The starting design is a nanobody that sits across a helix and the neighboring strands of its target, a DRBM domain-containing protein from Obba rivulosa. All effects on binding described here are estimated from computed structures, and none has been tested at the bench.

Target sequence: MVALLSLLCDVDTRMQLNNTLQRLGWSTDSLQWSDQSSGPRHAPFWTSYVYINGTLYGQGQGANKDTSREAAAAQAYRTLAHQYNII

Starting nanobody, numbered sequentially along the chain: QVQLQESGGGLVQPGGSLRLSCAASGFSLRLIVMGWFRQAPGKEREFVAASDAVMETTNYADSVKGRFTISTDNAKNTVYLQMNSLNSGDTAVYYCAASKGLLLNTEPEENYDYWGQGTQVTVSS

Modelled complex:
Amino acid sequence: MVALLSLLCDVDTRMQLNNTLQRLGWSTDSLQWSDQSSGPRHAPFWTSYVYINGTLYGQGQGANKDTSREAAAAQAYRTLAHQYNII
Amino acid sequence: QVQLQESGGGLVQPGGSLRLSCAASGFSLRLIVMGWFRQAPGKEREFVAASDAVMETTNYADSVKGRFTISTDNAKNTVYLQMNSLNSGDTAVYYCAASKGLLLNTEPEENYDYWGQGTQVTVSS
């Protein structure tokens, strides 16, 4: 399943977020990330937050920073989509 | 030009009910968090309830849990507060508040970007 998803979809949610910002006329330079690791040393987890011009748009968690940032970007896309009545 | 406008306040007897409404106008984008605060005479403004349209969650102050219900009409950028089993401790000016983005904590008033003028609720026998 994971390998198939890699073959069928090369969509990076951070890329989707950046593309959406550009279509809305926002600078991608306005993105700000914050990442934290938590949990036991043997099984840490990461939480990432993404802000646009100081406003929180998404948060997400994952086993590593890259995964948590992808989850946060997915939520930020949903927040933007809600704001612009796209979904 | 942007505005939050509360309505539905008034005088009610103990045990009674009121429904507050707050309509957002002048906004080109739908708001993400909408909530209610209140301020009784001589007291600081305190959190009552909030609704997050993206996370689809609600949060209530302990003093109103089970008696108050927040709801939204996202198509109208409108938030409601159904207040039941009212008592004298609920007498206050109720304010609508909103945020353009997500909030990690919906309770601090400083996290909200927009505020209404307030509507008076008076509970008296």

CDR1 and CDR2 cover the helix: binder Leu29, Arg30, Ile32, Ala53 and Val54 spread over target Thr79, His82, Gln83 and Tyr84, with framework Asn74 also against His82. Arg30 hydrogen-bonds to target His82, Gln83 and Asn85. In CDR3, the Lys100 backbone bonds to target Gln83, while Leu102 and Leu104 reach the strands around target Tyr49, Leu56 and Tyr57.

The first variant, L29G with I32L, is predicted to be tolerated, with no real gain or loss. Gly29 gives up most of the leucine's contact with target Gln83 and Tyr84, and Leu32 keeps Thr79 and Gln83 but leaves His82. Binder Arg30 loses target Asn85, while its backbone gains another bond to Gln83 and binder Phe27 settles against that residue. These exchanges may cancel, and the starting design remains the parent.

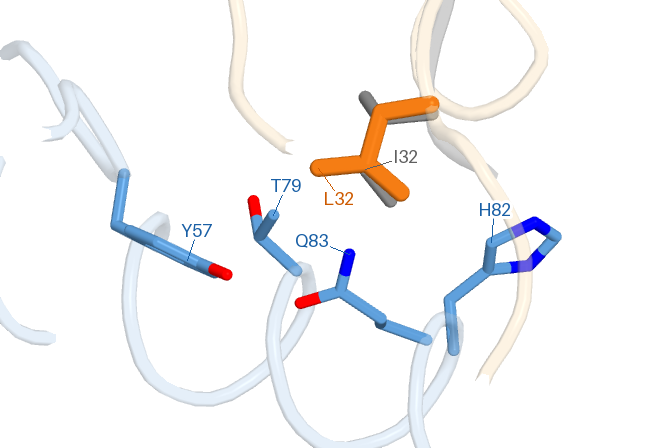
I32L beside target Thr79, His82 and Gln83, with the old side chain gray, the new one orange and target residues blue. These views use one predicted model apiece and draw its polar contacts as dashes; a bond that most other predictions lack is treated as absent in the text.

A53P with G101Q is predicted to be severely damaging. Binder Ala53 rests on target His82, and Gly101 grazes Thr55 and Leu56. The variant cannot be placed reliably on the target, so there are no new contacts to apportion blame.

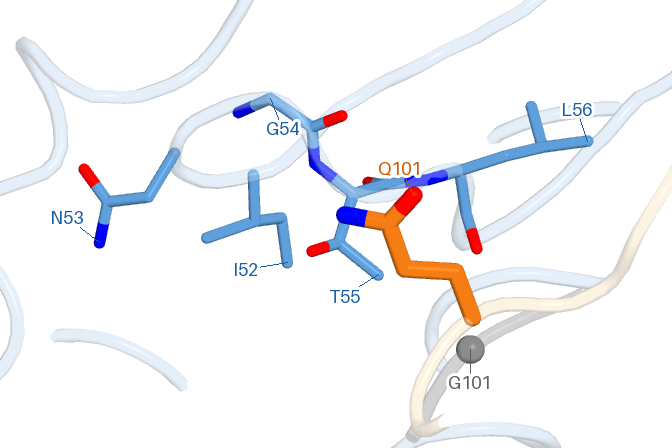
G101Q overlaid on the parent's pose, near target Thr55 and Leu56.

A53P alone is also predicted to destabilize the complex greatly, again with no dependable pose. Proline restricts the backbone and removes an amide hydrogen, which CDR2 may not accommodate in this parent. That change could account for the preceding result, leaving G101Q unjudged.

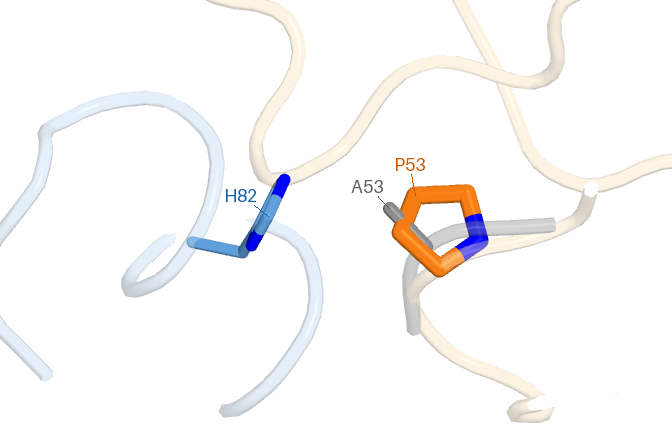
A53P overlaid on the parent's pose, beside target His82.

M55Q is predicted to be advantageous and becomes the parent. Both methionine and glutamine at this CDR2 position only brush target Gln75, so the contacts do not explain the gain. A polar amide may simply suit a partly exposed edge.

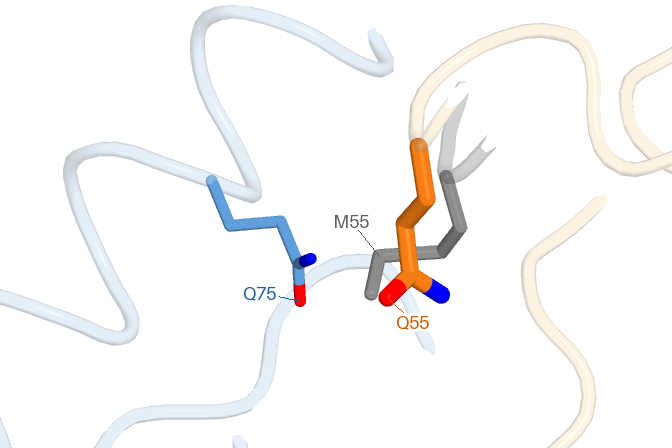
M55Q beside target Gln75.

L29G with K100P is predicted to stabilize the complex, and both changes are carried forward. Pro100 keeps the lysine's backbone bond to target Gln83 and may stiffen CDR3, where Leu102 now also reaches target Thr79. CDR1 shifts much as it did with Gly29 before: Phe27 and the Arg30 backbone gain contacts with target Gln83, while Arg30 loses Asn85 and Ile32 leaves His82. The earlier neutral result with Gly29 hints at the proline, but neither change is isolated.

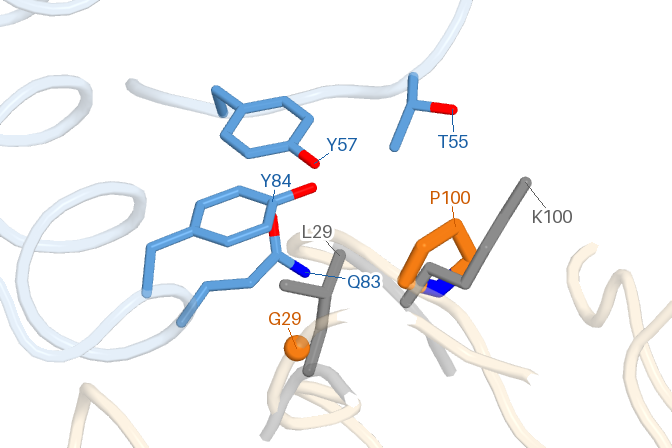
K100P and L29G with target Thr55, Tyr57, Gln83 and Tyr84.

S28T with L103A is predicted to be damaging and is set aside. Thr28 skims target Tyr84 as the serine does, and Ala103 grazes target Leu56 where the leucine has no lasting contact. Binder Pro100 gains target Thr55, but Ala53 loses His82. Leu103 may help shape its loop, although the pair cannot establish that.

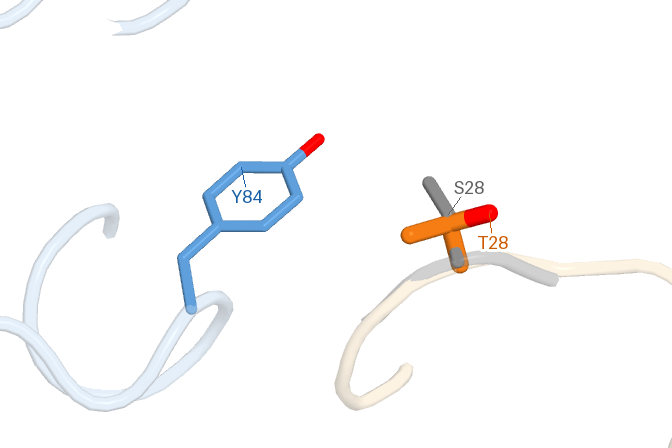
S28T next to target Tyr84.

V54D is predicted to destabilize the complex sharply. Binder Val54 lies against target Thr79 and His82, and aspartate trades that packing for a hydrogen bond to His82. One bond probably cannot repay the lost nonpolar contact and the cost of pulling a carboxylate out of water.

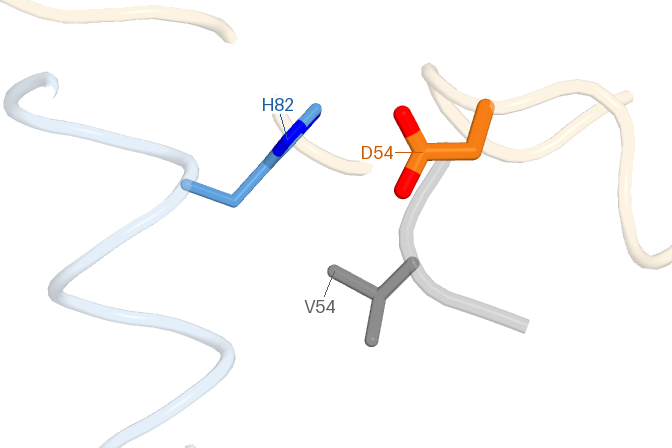
V54D near target His82, with the parent overlaid on the variant's pose.

A53P with P108R is predicted to be advantageous, giving a new parent. Pro53 rests on target His82 as the alanine does, and neither residue at binder position 108 holds a contact with the target. The same proline was very costly earlier, so its effect seems to depend on context, either Arg108 or the changes adopted since. The contacts do not say which.

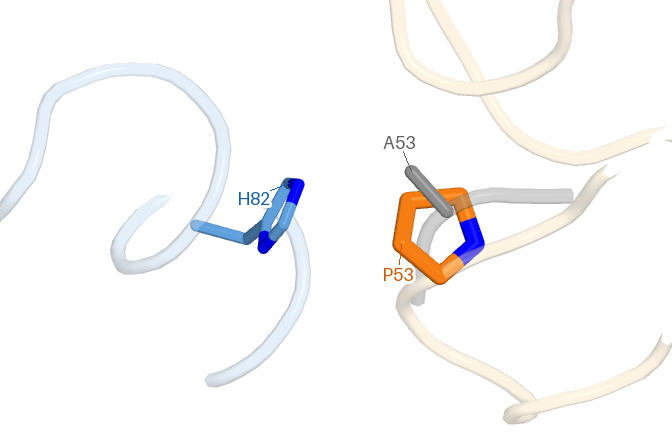
A53P against target His82.

G101R is predicted to be highly damaging, leaving no reliable pose. Binder Gly101 passes close to target Thr55 and Leu56, just before the backbone pairing between binder Leu102 and target Leu56. A long side chain may not fit there, or the loop may need a conformation that glycine adopts most easily.

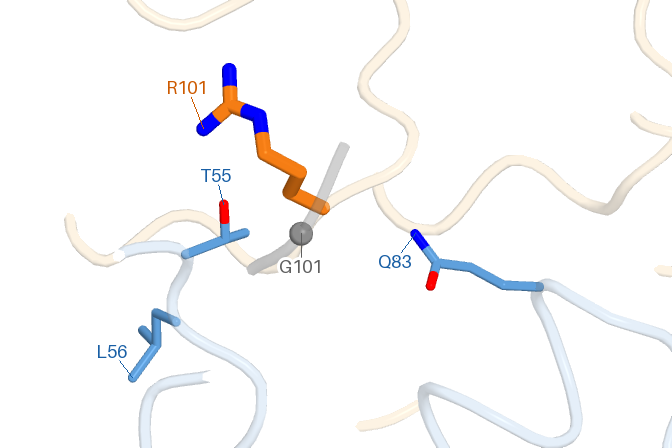
G101R with target Thr55, Leu56 and Gln83.

P100V with L102R is predicted to destabilize the complex severely, and its placement is uncertain. In the parent, Pro100 bonds to target Gln83, and Leu102 bridges strand and helix by touching target Leu56, Tyr57, Gln75 and Thr79. Arginine would bring a charge into that partly nonpolar site, while valine would loosen the backbone. Either could be responsible.

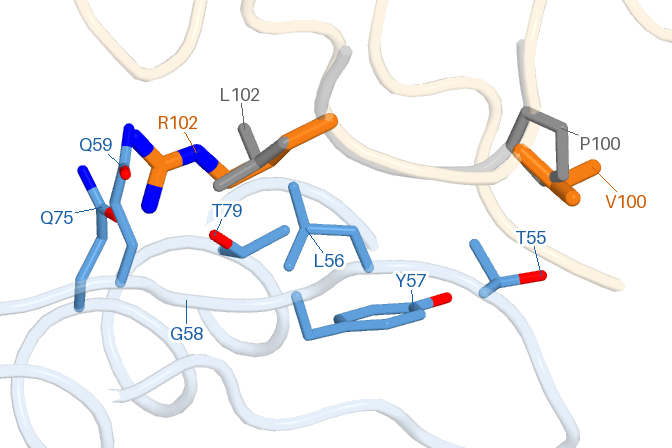
L102R and P100V overlaid on the parent's pose, near target Leu56, Tyr57, Gln75 and Thr79.

For G29S with V54H, the predicted damage is large, and no convincing pose emerges. Gly29 only skirts target Gln83 and Tyr84, whereas Val54 sits directly on Thr79 and His82. Given the aspartate result, the bulkier, more polar histidine is the likelier cause, though serine is not cleared.

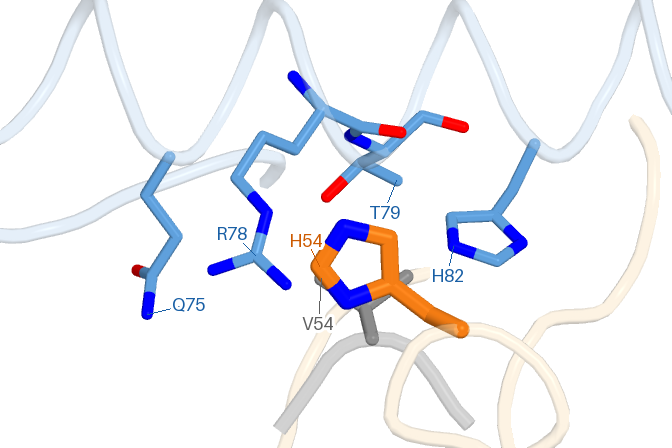
V54H with target Gln75, Arg78, Thr79 and His82.

F27L with L104V is predicted to destabilize the complex. Leu27 loses the phenylalanine's contact with target Gln83. Binder Leu104 lies on target Tyr49 and Leu56, but the shorter valine merely brushes them and Gln59. Packing thins at both ends of the interface, and both losses may count.

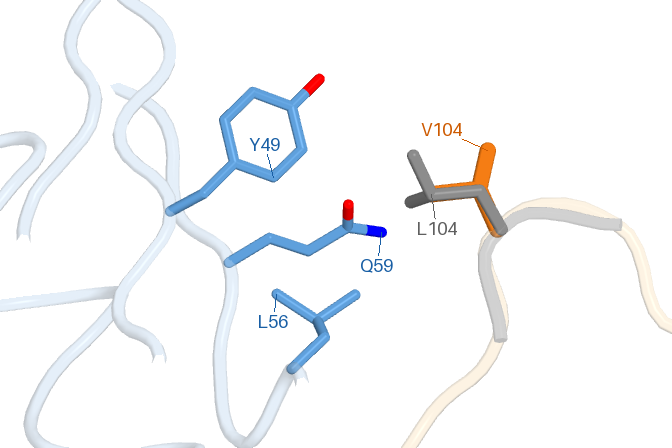
L104V with target Tyr49, Leu56 and Gln59.

S28T with T58I is predicted to be tolerated but brings no gain, so the parent stays. In this parent the Ser28 backbone bonds to target Tyr84, which Thr28 only grazes. Binder position 58 stays clear of the target either way. The bond appears dispensable, and suspicion for the earlier S28T pair shifts toward L103A, although the parents differ.

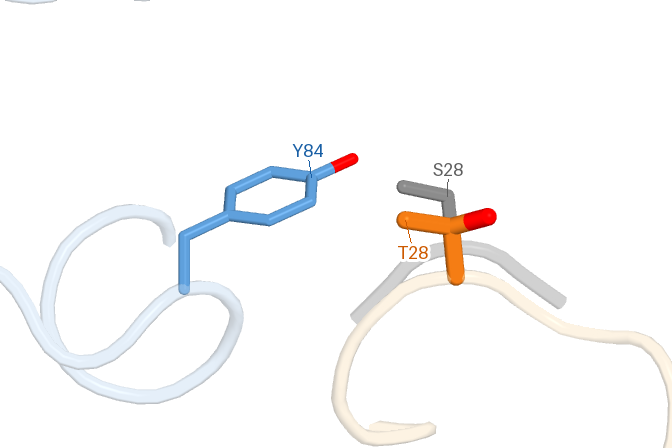
S28T beside target Tyr84.

F27L with L104A is predicted to be damaging. Leu27 again loses target Gln83, and Ala104 withdraws from Tyr49 and Leu56 altogether. A new bond from binder Arg30 to the backbone of target His82 evidently does not compensate. Because F27L accompanies both shortenings of Leu104, their separate costs remain unknown.

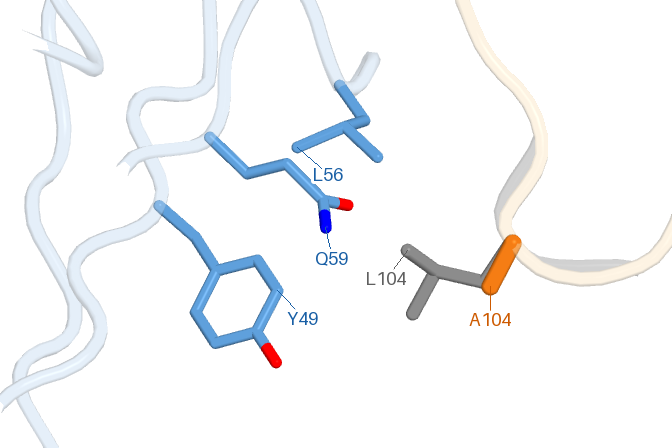
L104A with target Tyr49, Leu56 and Gln59.

R30I with I32L is predicted to destabilize the complex heavily, with no trustworthy pose. Binder Arg30 lies along target His82 and Gln83, bonding to the first through its side chain and to the second through its backbone. Isoleucine cannot make the side-chain bond and has less reach. Ile32 touches target Thr79 and Gln83, contacts that leucine kept in the first variant, so losing the arginine is the more plausible cause.

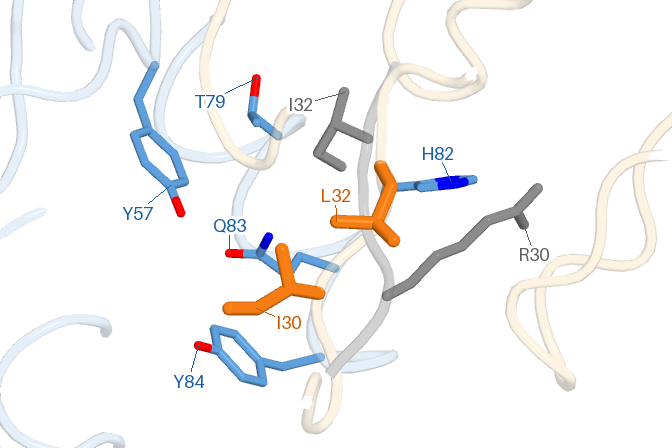
R30I and I32L overlaid on the parent's pose, near target Thr79, His82, Gln83 and Tyr84.

L104F is predicted to be damaging. Phenylalanine touches target Tyr49 and Leu56 just as leucine does, so no lost contact explains the result. The flat, rigid ring may fit this patch less well.

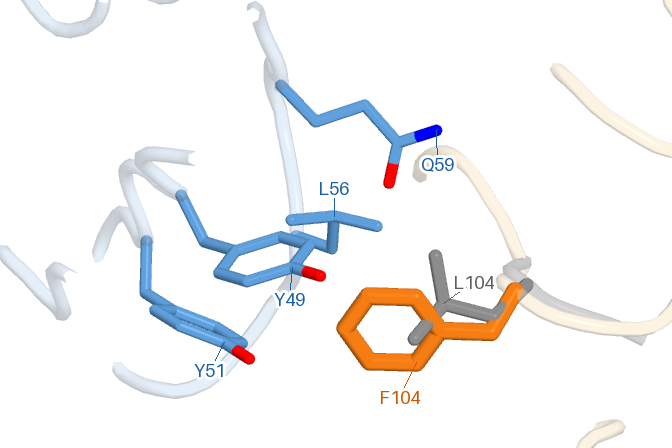
L104F with target Tyr49, Tyr51, Leu56 and Gln59.

G29Q with L102Q is predicted to be strongly damaging, and the variant finds no assured position. Gln29 adds bulk near target Gln83 and Tyr84, though the starting design accommodates leucine there. Gln102 replaces the nonpolar bridge across target Leu56, Tyr57, Gln75 and Thr79 with an amide. That seems the greater liability, but the two are not separated.

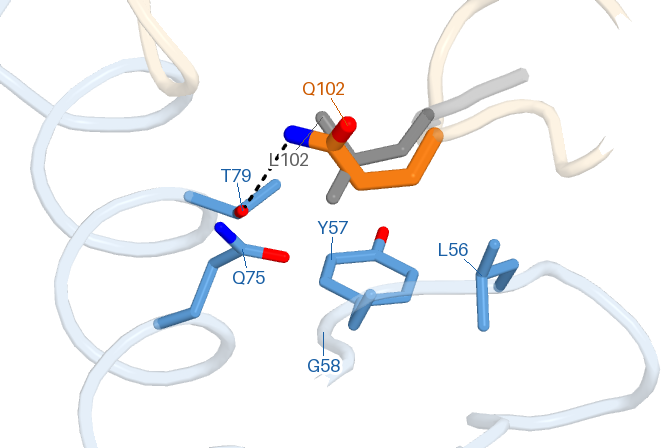
L102Q with target Leu56, Tyr57, Gln75 and Thr79.

The best design carries L29G, A53P, M55Q, K100P and P108R. It is predicted to form a much more stable complex than the starting design, with moderate confidence in the modeled interface.

Final sequence: QVQLQESGGGLVQPGGSLRLSCAASGFSGRLIVMGWFRQAPGKEREFVAASDPVQETTNYADSVKGRFTISTDNAKNTVYLQMNSLNSGDTAVYYCAASPGLLLNTEREENYDYWGQGTQVTVSS

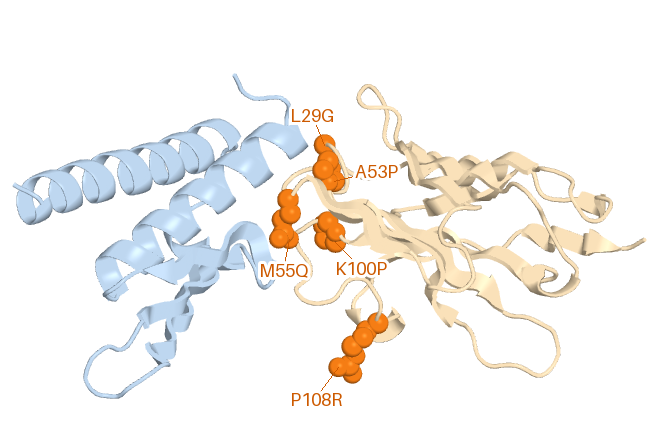
The final complex, with the target pale blue, the binder pale orange and side chains that differ from the start as orange spheres.

The predictions favor a binder that grips both the helix and the adjacent strands. On the helix, they favor Arg30 bonding to target His82 and Gln83, a compact nonpolar Val54 on Thr79 and His82, and an aliphatic residue at binder position 32. Phe27 against target Gln83 is probably worth keeping. On the strands, they favor Leu102, paired by its backbone with target Leu56 and reaching across to the helix, and Leu104 on target Tyr49 and Leu56.

Around those contacts, the binder is predicted to do best with glycine at 101, glutamine at 55, and the pairs Gly29 with Pro100 and Pro53 with Arg108, although Pro53 cannot be assumed to transfer to another background. The changes to avoid are aspartate at 54, arginine at 101 and phenylalanine at 104. On the weaker evidence of paired changes, the predictions also disfavor histidine at 54, polar or charged residues at 102, shortening Leu103 or Leu104, and giving up Arg30.